A nanobody against a bacterial DUF1722 domain-containing protein

Target sequence: MSGARSSGVFIKFHAEHKLLLMSHSEKHCRQMGILLAQAPGRSSLNELSKKYEVLLLDGLKCMATVKKHVNVLQHMLGYFRELITADEKKEMLDIISQYAKSDLPLIVPLTLFRHYVRKYGVKYLADQYYLNPHPAELILKNHA

Starting nanobody sequence: EVQLVESGGGLVQAGGSLRLSCVASGIPIMNEVHAWYRQPPGNERDWVATIFERSRSEADSVKGRFTVSRDNAKNTLYLQMNSLEPEDTATYYCWDIDHKIWGQGTLVTVSS

Predicted complex (target, then binder):
């Protein structure tokens, strides 16, 4: 009982931070997801919590590079596969390409994706910290 | 509109085989962690198997008998169950941890 409720907190956290974690380390993000896939019915929150937190901290120490951000942007595009028009898909791909070439700062594709998330009501993406950074972080990402 | 739908359950004799399917709608399964769980009658859900891309793991009780796989083109997860035993009788669920979605379940009954 308590293990299932406790694992629910980590599952919610992971779901909301998935894309942010991917932008730092897809490897650690994967390991955290695999750990949590076994969490329902586990007997000990302490063991789960310790393992998850170590993976989280180690993952966040990895630098979020342009290539990693491109991977995240392309992953998000998959949620629009059946929703967007051909013109909208071309626009999203063009902006990702320009970002990958360092022609645009990250804030530009992020703003575009936030627009489409709102337009099409994609709840999973709307809940992502990756798309809704703290205001100070948003200012820093715009200059990075 | 986001959902997981399991199918392929049924009645099977001990030693037999079944393949369960889980079709995802409104979410991708590529680059996502998925799991199979089972709930024996009157018991809690137990972890069966996990898959992420080519990486997979199975519970000790089913290792060597159950194989998890997926088809990205069909957006479908599979659980191949071989050498079934009466204790494998349960409702089987697929779970998408990232989207926090469970399927409706499919019943597997293994008779002796």
């Amino acid at each position: 009982m308590s293990g299932a409720r406790s694992s629910g907190v980590f599952i919610k956290f992971h779901a909301e931070h998935k894309l942010l974690l991917m932008s730092h380390s897809e490897k650690h993000c994967r390991q955290m997801g695999i750990l949590l896939a076994q969490a329902p019915g586990r007997s000990s929150l302490n063991e789960l919590s310790k393992k998850y937190e170590v993976l989280l901290l180690d993952g966040l120490k990895c630098m979020a590079t342009v290539k990693k951000h491109v991977n995240v942007l392309q992953h998000m595009l998959g949620y629009f596969r059946e929703l967007i028009t051909a013109d909208e898909k071309k626009e999203m791909l063009d902006i990702i390409s320009q970002y990958a070439k360092s022609d645009l700062p990250l804030i530009v594709p992020l703003t575009l994706f936030r627009h489409y998330v709102r337009k099409y009501g994609v709840k999973y993406l709307a809940d992502q910290y990756y798309l809704n950074p703290h205001p100070a972080e948003l200012i820093l990402k715009n200059h990075a | 509109e986001v959902q997981l739908v399991e199918s392929g359950g049924g009645l099977v004799q001990a030693g037999g085989s079944l393949r369960l399917s889980c079709v995802a709608s409104g979410i991708p399964i590529m680059n996502e962690v998925h799991a199979w769980y089972r709930q024996p009658p009157g018991n809690e859900r137990d972890w069966v198997a996990t898959i992420f891309e080519r990486s997979r793991s199975e519970a000790d009780s089913v290792k060597g008998r159950f194989t998890v796989s997926r088809d990205n083109a069909k957006n479908t997860l599979y659980l191949q169950m071989n050498s079934l035993e009466p204790e494998d009788t349960a409702t089987y669920y697929c779970w998408d941890i990232d989207h926090k979605i469970w399927g409706q379940g499919t019943l597997v009954t293994v008779s002796s």

The site was mostly helical, taking in target residues I11 to K18, the stretch from R30 to the loop residue P40, and H75, Y79 and Y124. The nanobody's CDR1 reached K18, G33, I34 and Y79, its CDR2 lay against R30, I34 and A37, and its CDR3 spread from I11 to Y124. Framework residues Y37, W47 and W102 covered the target's A37 to P40.

Both chains are numbered sequentially, without an antibody numbering scheme. All structures and outcomes here are a model's predictions, plausible but never measured. Each mutant was built on the running best and compared with it.

1. The first mutation was P28->V in CDR1, where the proline rested against the target's Y79. According to the structural model, it greatly decreased binding. The mutant could not be placed reliably, so there were no new contacts to read. Proline restricts the backbone as well as offering a nonpolar ring, and valine may have failed to hold the loop in shape.

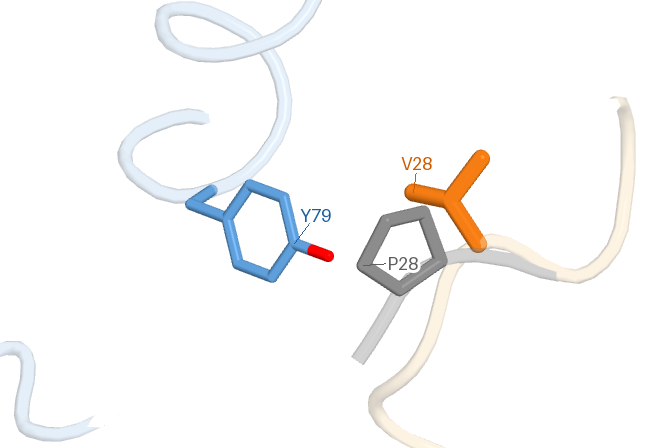
P28->V beside target Y79, with the old side chain in gray, the new one in orange and target residues in blue. These views use one predicted model apiece and draw its polar contacts as dashes; only those that persist from model to model count as bonds in the text.

2. The binder was altered by I97->F, at a CDR3 isoleucine that touched the target's I11 and L36. Its predicted grip was thereby loosened. The model settled on no trustworthy arrangement of the pair. Phenylalanine is hydrophobic too, but its broad, rigid ring may have been a poor match for the space.

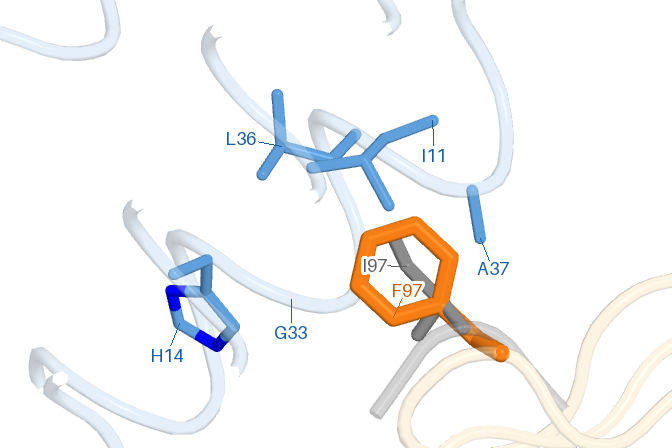
I97->F with target I11, H14, G33, L36 and A37.

3. Swapping in V33->K, where the CDR1 valine lay over the target's G33 and I34, left the nanobody a much weaker binder in the prediction. Its position on the target became uncertain. A glycine lets a partner come very close to a helix, and a long, charged lysine probably found neither room nor a compensating charge there.

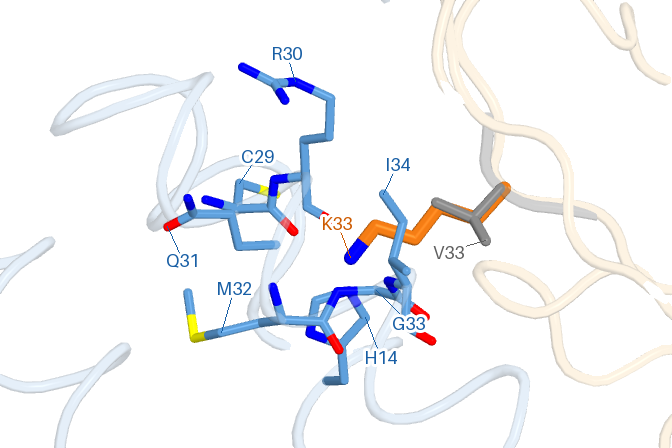
V33->K, laid onto the earlier design's pose, with target H14 and C29 to I34.

4. V33->I changed the same valine over target G33 and I34, adding one carbon. The model indicated decreased binding, though by less than with lysine. Again it offered no dependable complex. Since isoleucine keeps both the branching and the nonpolar character of valine, I would suspect a tight limit on size.

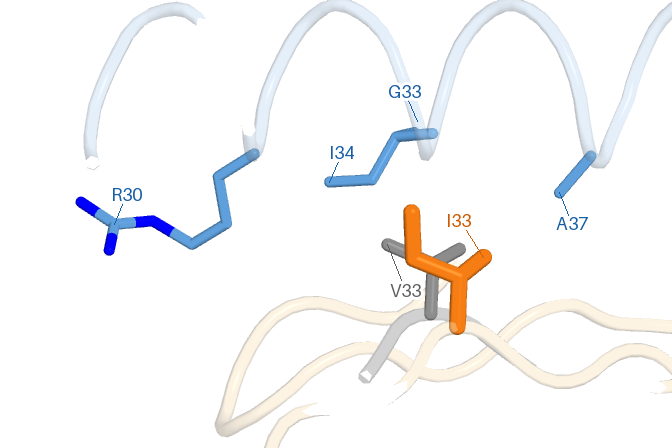
V33->I with target R30, G33, I34 and A37.

5. In CDR3, K100->N replaced a lysine that lay along the target's I11 and A15. The computed grip tightened, and this mutant became the running best. Asparagine kept only the I11 contact. Elsewhere, the backbone of binder D98 gained a hydrogen bond to target Y124, while binder E32 lost its bond to H75 and binder I97 left L36. A short, neutral side chain may have suited this nonpolar patch better than a charged one, letting the loop resettle.

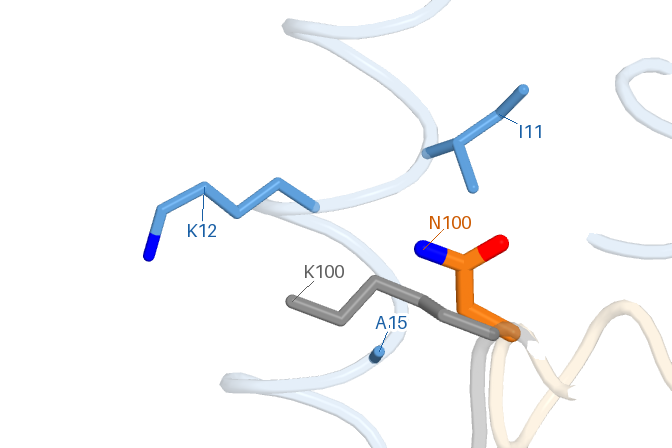
K100->N with target I11, K12 and A15.

6. Binder I97 now rested on the target's A37, and the next mutation was I97->S. It left a far weaker predicted binder, with no well-defined placement on the target. Serine is small and polar, so it presumably gave up the nonpolar cover that isoleucine provided. Together with the phenylalanine result, this suggested a need for a particular fit.

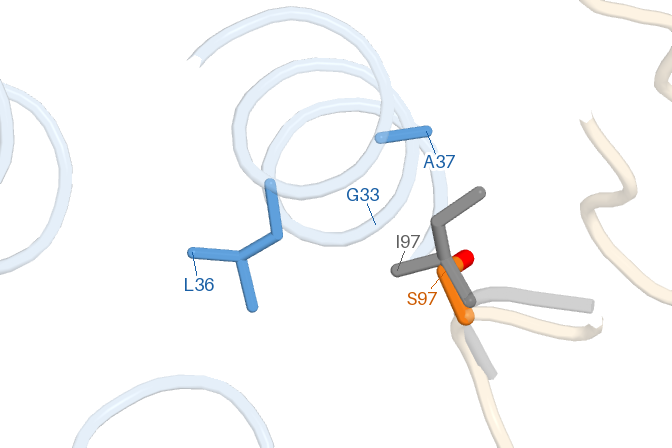
I97->S with target G33, L36 and A37.

7. I97->L exchanged that isoleucine, still against target A37, for its isomer. According to the model, binding fell sharply, and the complex was too uncertain to interpret. Leucine matches isoleucine in size and hydrophobicity but branches one carbon farther from the backbone, which pointed to shape as the likely requirement.

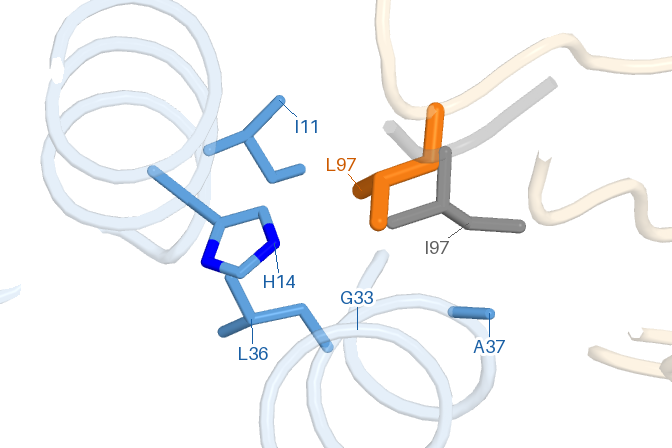
I97->L with target I11, H14, G33, L36 and A37.

8. CDR1 was altered by E32->N, at a glutamate that formed a salt bridge with the target's K18. The modelled grip was tightened, and the mutant took over as the running best. Asparagine hydrogen-bonded to K18 instead, and binder T50 picked up target I34, although the D98 backbone bond to Y124 was lost. Binder D98 had also been paired with K18 from the start, so a second acid may have added little while being costly to strip of water.

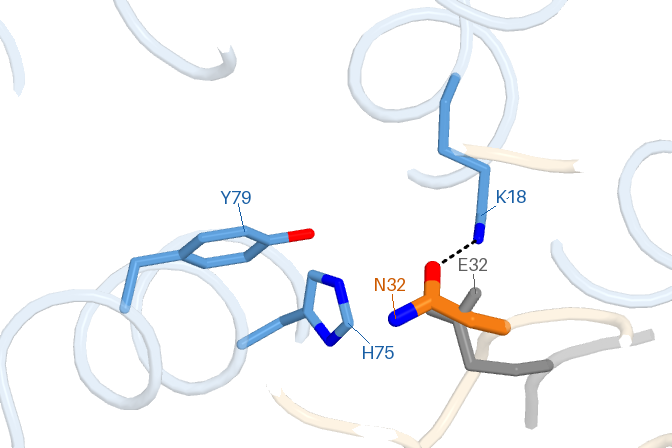
E32->N with target K18, H75 and Y79.

9. Swapping in A35->N, at a CDR1 alanine that only grazed the target's A37, gave a much weaker binder in the model. Asparagine made fuller contact with A37, binder S57 hydrogen-bonded to Q38, and binder I97 reached I11 and L36. However, binder T50 came off I34 and A37, and binder F52 came off I34. The larger, polar side chain seemed to have pushed CDR2 away from the helix.

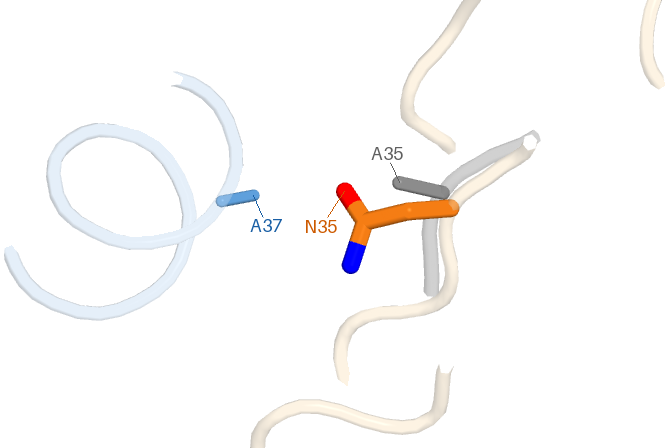
A35->N with target A37.

10. P28->R put an arginine in place of the binder proline lying against target Y79. The model predicted decreased binding. The Y79 contact disappeared, and the new positive charge sat near the target's R81. The backbone bond from binder N31 to K18 also went, as did the T50 contact with I34 and the D98 bond to H14. Repulsion may have contributed, but the earlier neutral valine suggested that losing proline was costly in itself.

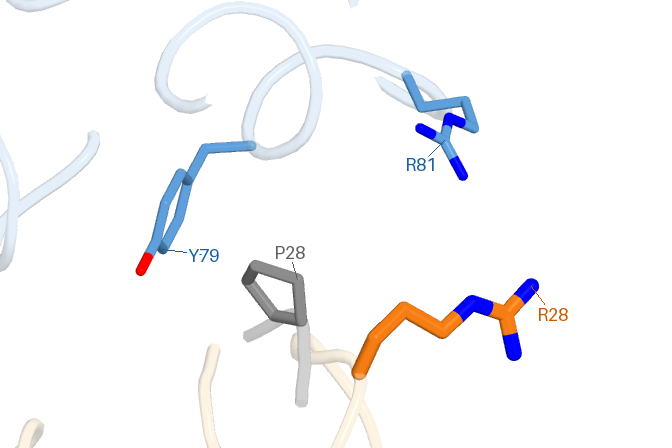
P28->R with target Y79 and R81.

11. The binder was altered by N100->Y, at the CDR3 asparagine touching target I11. Its predicted grip was greatly loosened, and the model could no longer place it with any assurance. With asparagine ahead of both lysine and tyrosine, this position appeared to favor a compact side chain, even beside a hydrophobic target residue.

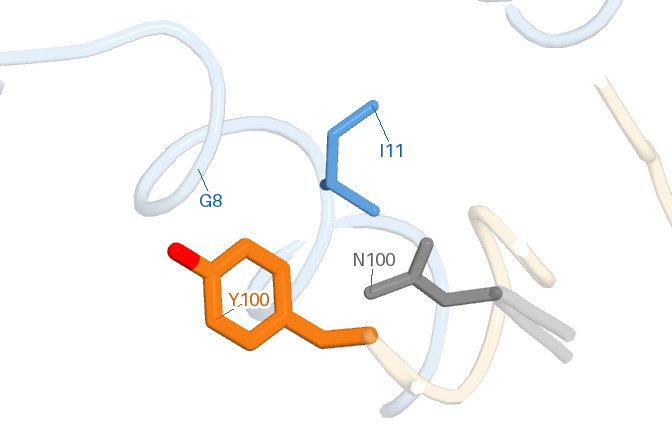
N100->Y with target G8 and I11.

12. P28->V was tried again, now with both asparagines in place and the proline still on target Y79. It left a weaker predicted binder. This time the complex could be read: valine had no consistent contact with the target, the binder's N31 backbone lost K18, and its T50 lost I34. Arginine had caused those same losses, supporting the idea that proline organized CDR1.

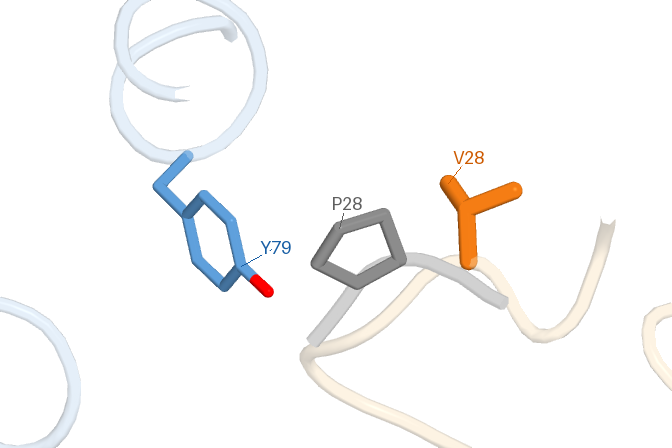
P28->V with target Y79.

13. I97->L was also revisited on the current running best, where the isoleucine touched target A37. According to the model, it decreased binding. Leucine reached the target's I11, H14, G33 and L36, while binder W47 bonded to the A37 backbone, S57 bonded to Q38, and D98 met Y124. Against that, binder N32 lost K18, T50 lost I34, and W95 lost P40. Leucine apparently found its contacts by shifting the interface, and they did not repay what was displaced.

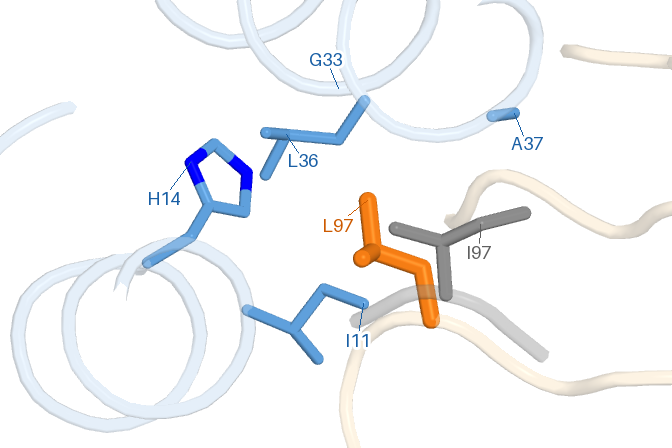
I97->L with target I11, H14, G33, L36 and A37.

14. CDR2 was altered by T50->S, at a threonine that sat against the target's I34 and A37. The computed grip was loosened. Serine merely brushed A37, and no other contacts changed. Since serine keeps the hydroxyl and lacks only the methyl group, that small nonpolar piece was probably what filled the gap against the helix.

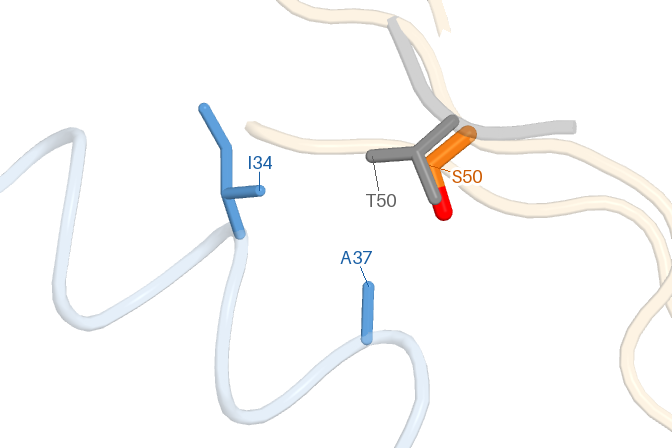
T50->S with target I34 and A37.

15. Swapping in F52->I, where the CDR2 phenylalanine lay on the target's R30 and I34, left a stronger predicted binder, which became the running best. Isoleucine kept both partners, while binder V33 and T50 lost touch with I34. The contacts alone did not explain the gain. A smaller aliphatic group may simply have sat more comfortably between I34 and the hydrocarbon stem of R30.

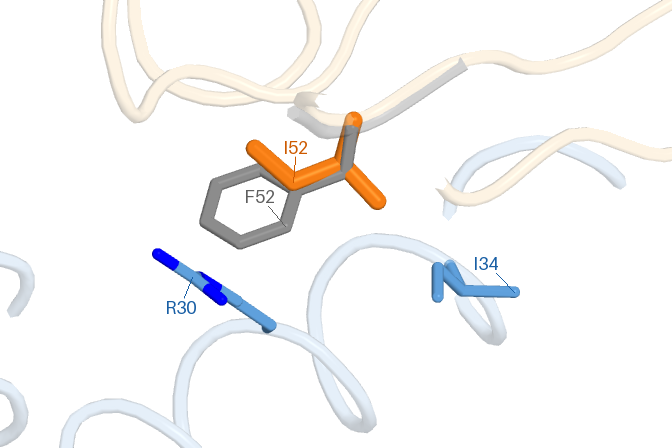
F52->I with target R30 and I34.

16. H99->F replaced a CDR3 histidine that lay against the target's Y79 and Y124 and hydrogen-bonded to Y79. The model predicted a large decrease in binding. Phenylalanine still touched both tyrosines but could not make the hydrogen bond, and binder E53 ended up near the like-charged target E26. A ring alone was apparently insufficient, with the missing polar bond the likeliest cause.

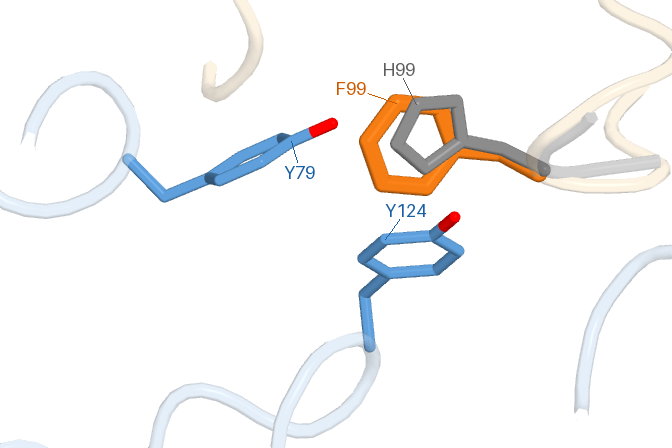
H99->F with target Y79 and Y124.

The best design overall was mutant 15, carrying K100->N, E32->N and F52->I. It was predicted to bind far better than the starting nanobody, and its interface was modelled with confidence.

Final nanobody sequence: EVQLVESGGGLVQAGGSLRLSCVASGIPIMNNVHAWYRQPPGNERDWVATIIERSRSEADSVKGRFTVSRDNAKNTLYLQMNSLEPEDTATYYCWDIDHNIWGQGTLVTVSS

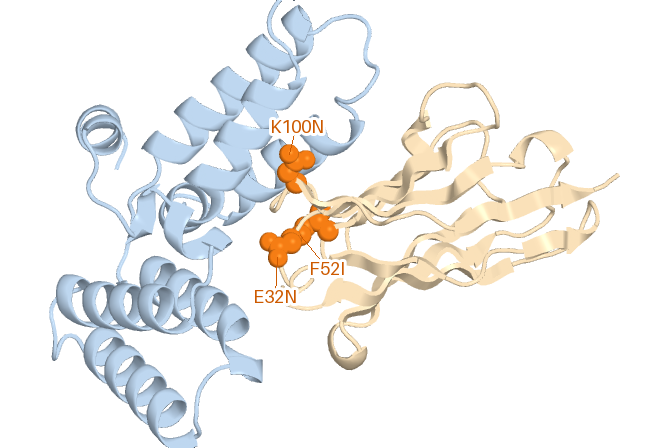
The whole final complex, with the target in pale blue, the binder in pale orange and the side chains that differ from the start as orange spheres.

For this target, the predictions favored close-fitting nonpolar side chains along the helix from R30 to A37. On the binder, that meant valine at 33 over target G33, alanine at 35, threonine at 50 and isoleucine at 97 around target A37, and isoleucine at 52 on target R30 and I34. Binder Y37, W47 and W95 completed this surface, though they were never varied.

Around the target's K18 and tyrosines, the predictions favored precise polar partners and a well-held loop. A neutral asparagine at binder position 32 bonded to K18, alongside the unvaried D98, which supplied the salt bridge and bonds to H14 and Y124. Binder P28 and H99 both met Y79, with the histidine adding a hydrogen bond, and a compact asparagine at 100 suited target I11.

The model disfavored extra bulk at binder positions 33, 35 and 100, trimming T50, replacing P28, putting positive charge near target R81, and exchanging H99 for a purely nonpolar ring. It also rejected every replacement tried for I97, even its isomer. Preserving the existing fit generally counted for more in these predictions than adding contacts.